# A minibinder for a Kyrpidia anti-sigma F factor antagonist

The target is the anti-sigma F factor antagonist from Kyrpidia, a member of a protein family that regulates bacterial sporulation.

Target sequence: MSLEVEAVHRSGVVVARLRGELDHHTSDAVRTKVDALLEETGSIRLLWNLSDLSFMDSSGLGVLLGRYRRISQGGGKMACCGLTAPVRKLLELSGVLRIVPVYEDESSGIAALREA

The site is a mostly helical face, where nonpolar residues such as L61, L65 and L93 are bordered by the arginines R31, R67, R69 and R98. A 94-residue minibinder initially meets it mainly through its second helix.

Starting binder: SSPAPKHTASQLKELKGLVKGLDKDDDVAHDKVFAMAVAAIQSLHATAEAMGSKKLKKIQEQLADHKLAFVQSDELKAALKKFAGEAIKEVLEQ

Modelled complex:
């Protein structure tokens, strides 16, 4: 039950890289770290890199959707990249993929978010 | 792996209650509401499959496909008002 979170600001996009498990034990740390960098930079563009995320539950998705709501209300854009099969299934069944774009990797995600 | 129908109905009822009291400025509460909504939609999907109910499948798809359910609390409230009662009734009739 561990999660490594790396949040960086790159090319006007905040990139949150998650490795490990995003669940009710680890969700608060992700929310806090991502929110801090969004506030510090003023960025309205957020990319989740989920390529090394082995597990996500509904608590984790609550954090993602909360950031989606916040960024959308500010006129910004949010996306994901690098979905693993179990994470993709969660996002499909919950309907998230209808509103959050998914890219293959960070560079394509950053490029798409900069154009928005 | 499949949640009991009563559990799914309880989650939908709890979600409706959480949304009713939701303060638009409370970000942590919104994260919790979204987490519960995702969990309830997952449970409803599993229950619909286990029961073989086409009606529940359609209701689950409408809740999951409602574009604004995850963006605005008022849209989530509207979707719950429209569909959750029907889902609860269908689940408990088994």
């Amino acid at each position: 039950m561990s999660l490594e979170v790396e949040a960086v600001h790159r090319s006007g996009v905040v990139v949150a890289r998650l490795r490990g498990e995003l669940d009710h034990h680890t969700s608060d740390a992700v929310r806090t770290k991502v929110d801090a960098l969004l506030e510090e930079t003023g960025s309205i563009r957020l990319l989740w890199n989920l390529s090394d995320l082995s597990f996500m539950d509904s608590s984790g998705l609550g954090v993602l959707l909360g950031r989606y709501r916040r960024i959308s209300q500010g006129g910004g854009k949010m996306a994901c990249c690098g979905l693993t099969a179990p994470v993709r299934k969660l996002l499909e069944l919950s309907g998230v993929l209808r509103i959050v774009p998914v890219y293959e990797d960070e560079s394509s995600g950053i490029a798409a978010l900069r154009e928005a | 792996s499949s949640p009991a129908p009563k559990h799914t109905a309880s989650q939908l009822k709890e979600l409706k209650g959480l949304v009713k009291g939701l303060d638009k400025d409370d970000d942590v509460a919104h994260d919790k509401v979204f987490a519960m909504a995702v969990a309830a939609i997952q449970s409803l999907h599993a229950t619909a499959e286990a029961m073989g109910s086409k009606k529940l499948k359609k209701i689950q798809e409408q809740l999951a496909d409602h574009k604004l359910a995850f963006v605005q609390s008022d849209e989530l409230k509207a979707a719950l008002k429209k569909f959750a009662g029907e889902a609860i009734k269908e689940v408990l009739e088994q």

Nothing here was measured: every structure and effect comes from a prediction model. Each round makes a mutation in the baseline, the best design so far.

## Binder helices 2 and 3

Would you keep the K67->W variant of the binder or drop it? Keep it; predicted binding improves, making it the new baseline. The lysine, in helix 3, only grazes the target's I99. Tryptophan packs against the target's L65 and S94 and hydrogen-bonds to the S94 backbone. Binder L68 also gains packing on the target's I99, while binder D31 and D65 lose theirs on its G62 and R98. This largely nonpolar patch probably suits a ring better than a charge.

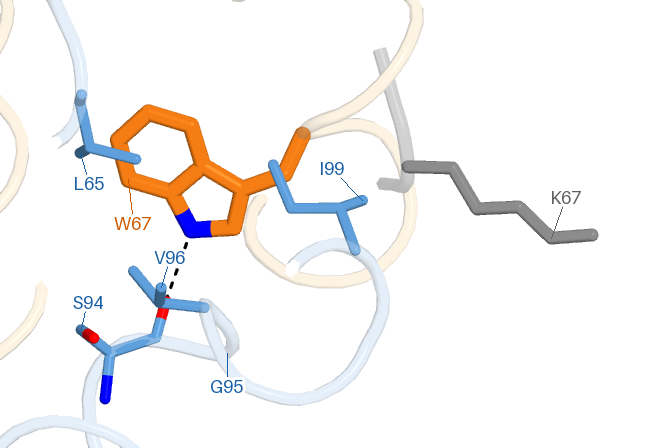
K67->W beside target L65, S94, G95, V96 and I99, with the old side chain gray, the new one orange and target residues blue. Throughout, dashed lines are the polar contacts of just the one model drawn; some don't hold up in repeat predictions, and the text doesn't count them.

How does M51->S affect the thermodynamic favourability of binding? It goes up in the prediction, and S51 joins W67 in the baseline. Neither methionine nor serine at this helix 2 position makes steady contact with the target, so the contacts do not explain the gain. An effect on the binder's own fold is possible.

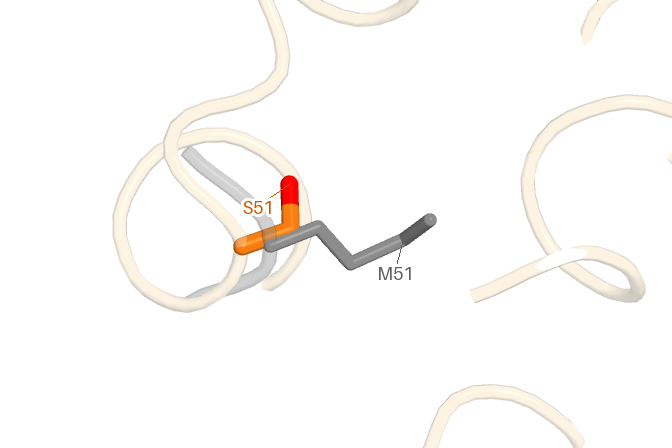
M51->S, with no target residue close enough to be drawn.

## Around the target's R69

Suppose you are deciding whether to order the K24->L variant: does it bind better or worse than the baseline? Far worse, the model predicts, so lysine stays. Binder K24 sits in a loop and makes a backbone hydrogen bond to the target's R69, whereas leucine has no steady target contact. Since leucine has the same backbone atoms, the side chain may act indirectly, by changing how the loop sits.

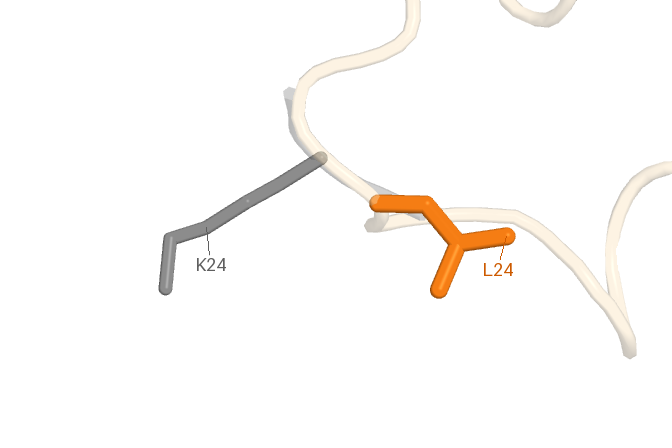
K24->L, with the old binder laid onto the new pose and no target residue close enough to be drawn.

Does D27->S reduce the binder's affinity for the target? No, predicted affinity seems steady, and the baseline is unchanged. The aspartate in helix 2 forms a salt bridge with the target's R69, which the short, neutral serine gives up. Binder Q42 and L68 also lose their packing on the target's L90 and I99. The bridge appears dispensable, perhaps because pairing charges near water gains little over leaving them solvated.

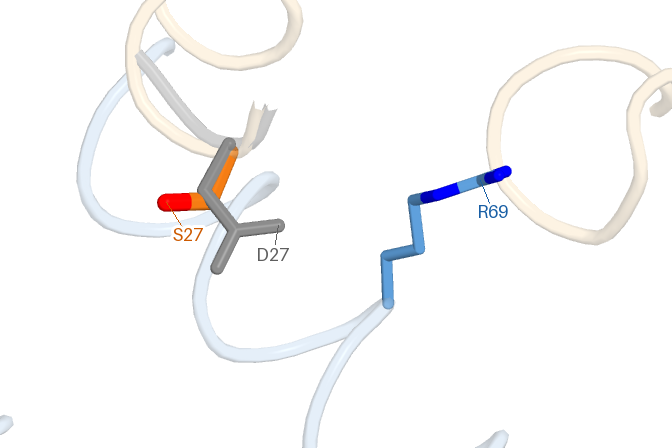
D27->S beside target R69.

Is the K24->V variant one to keep or to drop? Drop it; modelled binding suffers. Valine preserves the loop's backbone hydrogen bond to the target's R69, so that bond cannot be the whole story. Leucine and valine both replace a flexible, charged side chain with a branched, nonpolar one, which this loop seems to tolerate poorly.

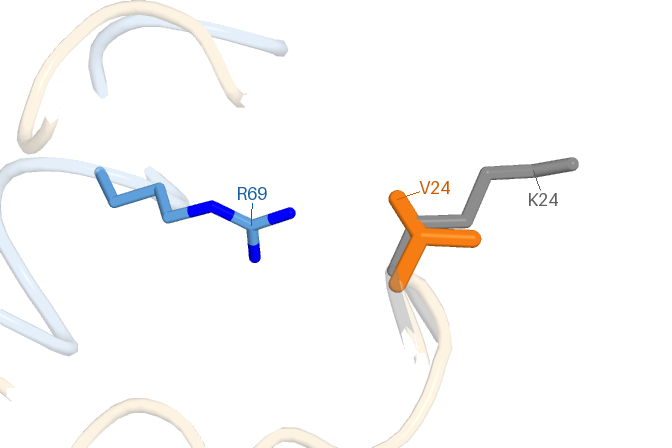
K24->V beside target R69.

## The helical face and its rim

What does W67->M do to the favourability of binding? It rises sharply in the prediction, and M67 replaces W67 in the baseline. Methionine still packs on the target's L65 but gives up the hydrogen bond to the target's S94 backbone. Elsewhere, binder V28 and I41 gain packing on the target's R31 and L93, and binder D74 gains a hydrogen bond to its Q73. Binder V38 loses its packing on the target's S94, and binder Q72 its hydrogen bond to the target's Y68.

Both replacements for the original lysine put a nonpolar group against the target's L65. The slimmer, more flexible methionine may also let the whole binder settle more comfortably, which would fit such widespread changes.

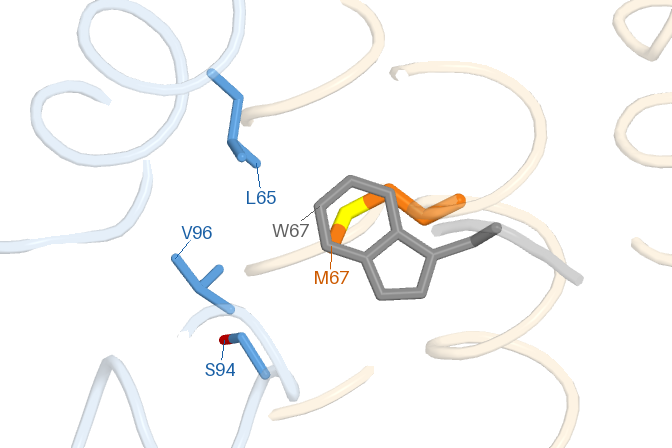
W67->M beside target L65, S94 and V96.

If you order the A35->G variant, should you expect better or worse binding? Neither; it is predicted to be about the same, and alanine stays. In helix 2, the alanine brushes the target's S58, S59 and G62. Glycine still brushes S58 and G62, and binder D31 gains packing on the target's V63. A methyl group so lightly engaged apparently contributes little.

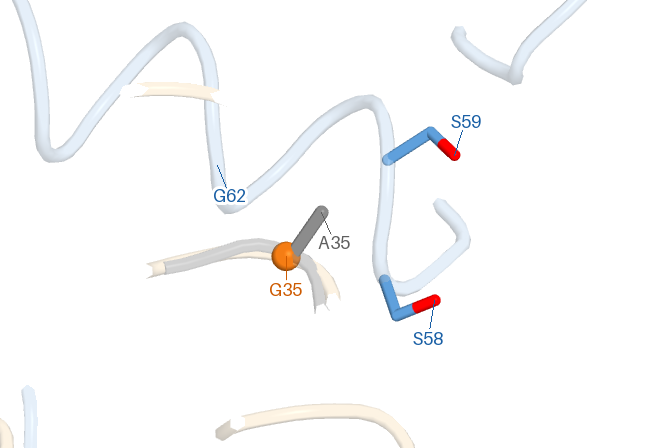
A35->G beside target S58, S59 and G62.

Does K24->R weaken the binder's affinity? No, computed affinity seems to hold, and the baseline keeps its lysine. Arginine retains the loop's backbone hydrogen bond to the target's R69. Unlike leucine and valine, it is long and positively charged, which suggests that this character matters at position 24. Whether charge or general polarity is responsible remains open.

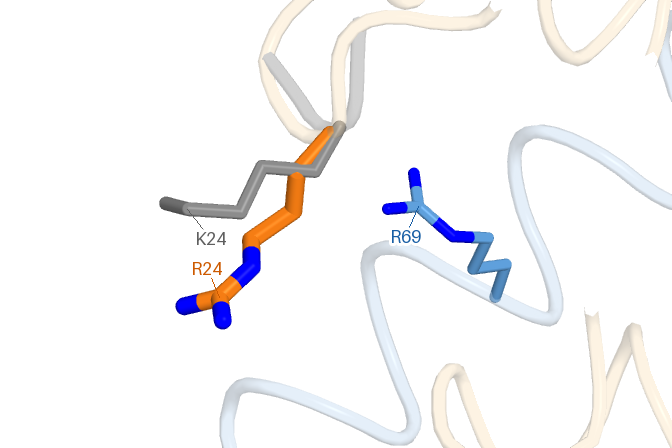
K24->R beside target R69.

Would you keep or drop the I41->V variant? Either way; predicted binding doesn't shift, so the baseline stands. Both side chains pack from helix 2 onto the target's L93. Valine is one carbon smaller, but its similar branched, nonpolar shape seems sufficient.

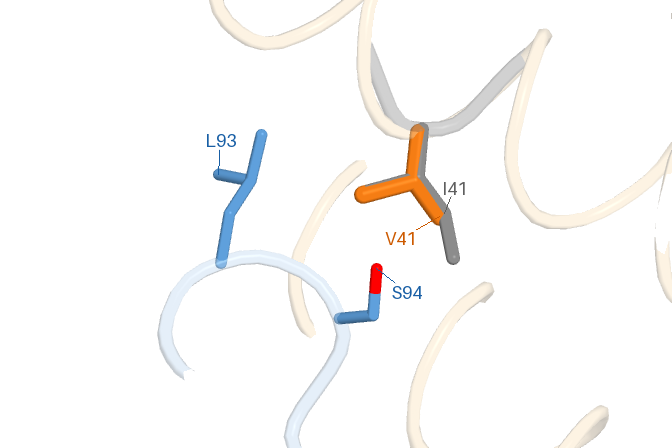
I41->V beside target L93 and S94.

How does the favourability of binding respond to V28->I? It is essentially unaffected in the model, and valine stays. This helix 2 residue packs on the target's R31 before and after the mutation. Arginine's carbon chain offers some nonpolar surface, but probably too little to reward a larger partner.

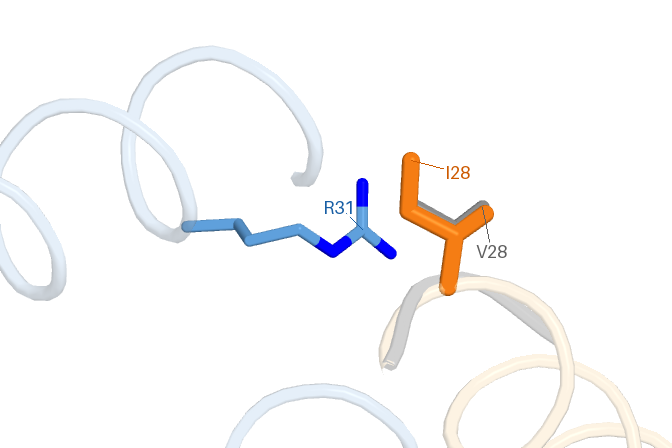
V28->I beside target R31.

## Polar and nonpolar contacts across the site

You are weighing an order for the D74->R variant: is it a better or worse binder than the baseline? Neither; the prediction is about the same, and the mutation is not carried forward. The loop aspartate forms a salt bridge with the target's R69 and a hydrogen bond with its Q73, while arginine makes no steady contact. Binder K24, D27 and H30 also lose their polar links to R69.

In exchange, binder F70 packs on the target's R69 and makes a backbone hydrogen bond to it, and binder Q42 packs on the target's L93. These new contacts may offset the losses, suggesting that R69 can be accommodated in more than one way.

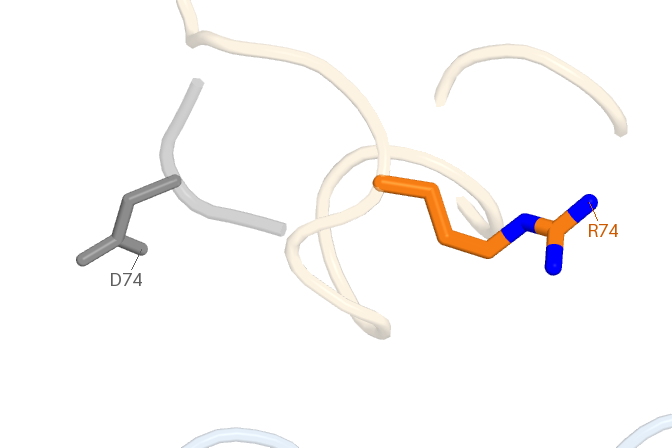
D74->R, with the old binder laid onto the new pose and no target residue close enough to be drawn.

Does D65->W cost the binder affinity? No, modelled affinity seems steady, and aspartate remains. The helix 3 salt bridge to the target's R98 disappears, and tryptophan makes only glancing contact with that arginine. Like the bridge from binder D27, this one appears to be optional.

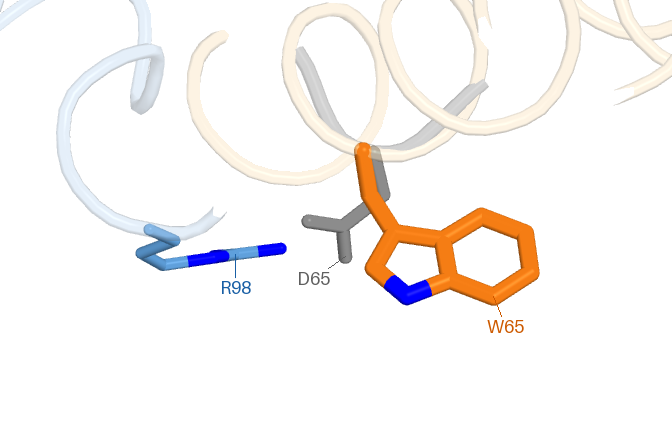
D65->W beside target R98.

Should the A35->T variant be kept or dropped? It makes no real difference to predicted binding, so alanine is retained. Where alanine only brushes the surface, threonine packs on the target's S58 and S59 and hydrogen-bonds to the S58 backbone. Removing water from its hydroxyl may cost as much as the new contacts return. Glycine, alanine and threonine all fare alike in this part of helix 2.

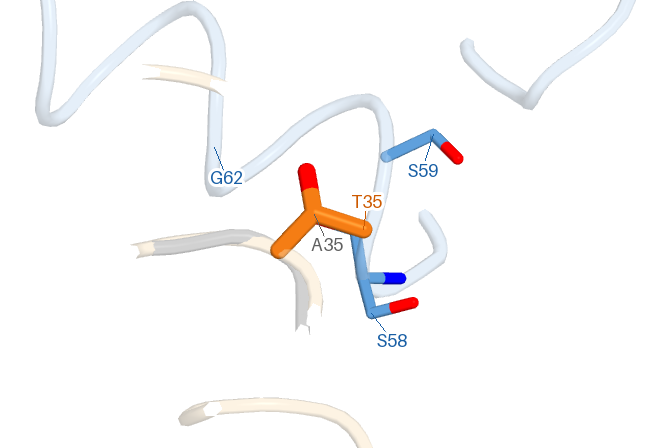
A35->T beside target S58, S59 and G62.

How is the favourability of binding affected by D27->E? It stays about level in the prediction, leaving the baseline as it is. The longer glutamate trades the salt bridge with the target's R69 for bridges with its R67 and R70, but also approaches the target's negatively charged D35. Attraction and repulsion may cancel, although the result with serine suggests that this position simply matters little.

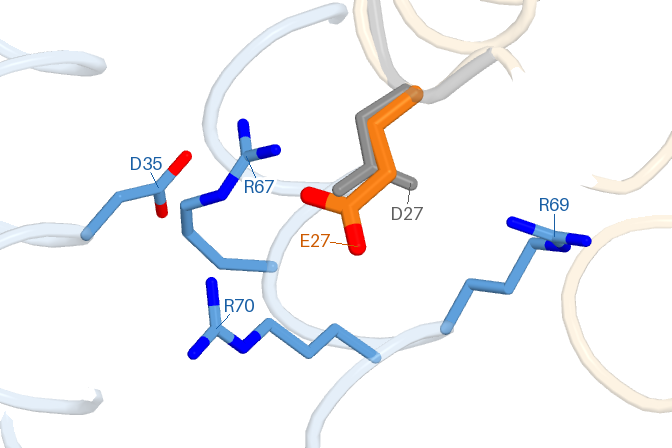
D27->E beside target D35, R67, R69 and R70.

Before ordering the V71->E variant, would you expect it to bind better or worse than the baseline? Far worse; predicted binding drops steeply, and valine stays. From helix 3, valine packs on the target's L65 and Y68, whereas glutamate makes no steady contact. Binder V28, D31 and I41 also lose their packing on the target's R31, G62 and L93.

Binder D27 gains packing and a salt bridge with the target's R70, and binder Q42 packs on its L93, but these do not compensate. A carboxylate is costly to bury against leucine and a tyrosine ring, so it probably unsettles the interface well beyond its own position.

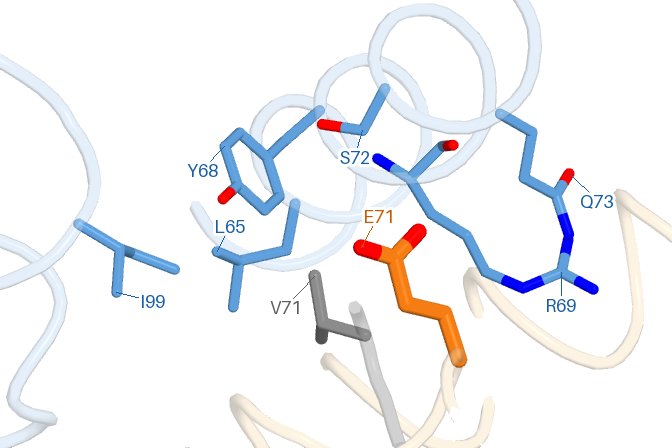
V71->E beside target L65, Y68, R69, S72, Q73 and I99.

Does A39->K lower the binder's affinity? No, computed affinity seems unchanged, and alanine stays. Both residues make only faint contact from helix 2 with the target's S58. The lysine can probably extend into water, where its length and charge have little effect.

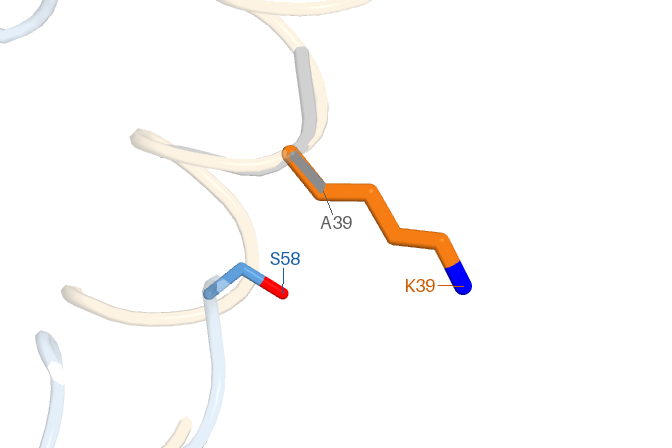
A39->K beside target S58.

## The design and its interface

The best design carries M51->S and K67->M, the latter reached by way of tryptophan. It is predicted to bind far better than the starting design, with a confidently modelled interface.

Final binder: SSPAPKHTASQLKELKGLVKGLDKDDDVAHDKVFAMAVAAIQSLHATAEASGSKKLKKIQEQLADHMLAFVQSDELKAALKKFAGEAIKEVLEQ

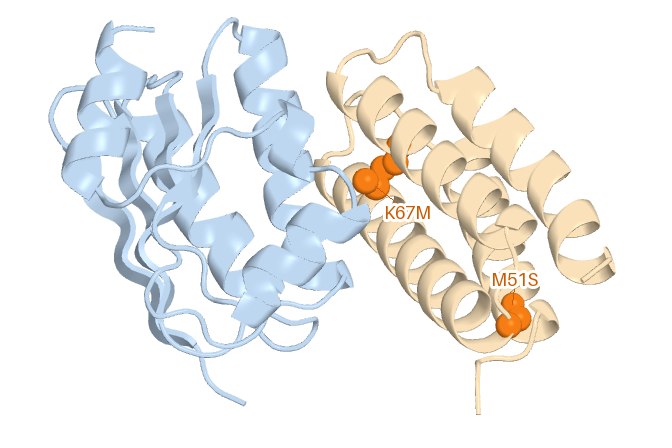
The whole final complex, with the target pale blue, the binder pale orange and side chains that differ from the start as orange spheres.

Above all, the predictions favor nonpolar side chains around the target's L65 and Y68. At binder position 67, flexible methionine is preferred to tryptophan, and tryptophan to lysine. Position 71 is well served by valine. Binder F34, V38 and L68 extend the packing across the target's L61, L65, V96 and I99, though they are not varied here. Against the target's L93, binder position 41 accepts isoleucine or valine.

Around the target's arginines, the predictions are more permissive. Salt bridges from binder D27, D65 and D74 can each be given up in the variants tried, while binder D31's bridges to the target's R31 and R67 are untested. Binder positions 28, 35 and 39 tolerate the alternatives tried, and serine is favored over methionine at 51 for reasons the contacts do not reveal.

The predictions favor lysine or arginine at binder loop position 24. What they warn against is a branched, nonpolar residue in that spot, or a charged one where the binder meets the target's L65 and Y68.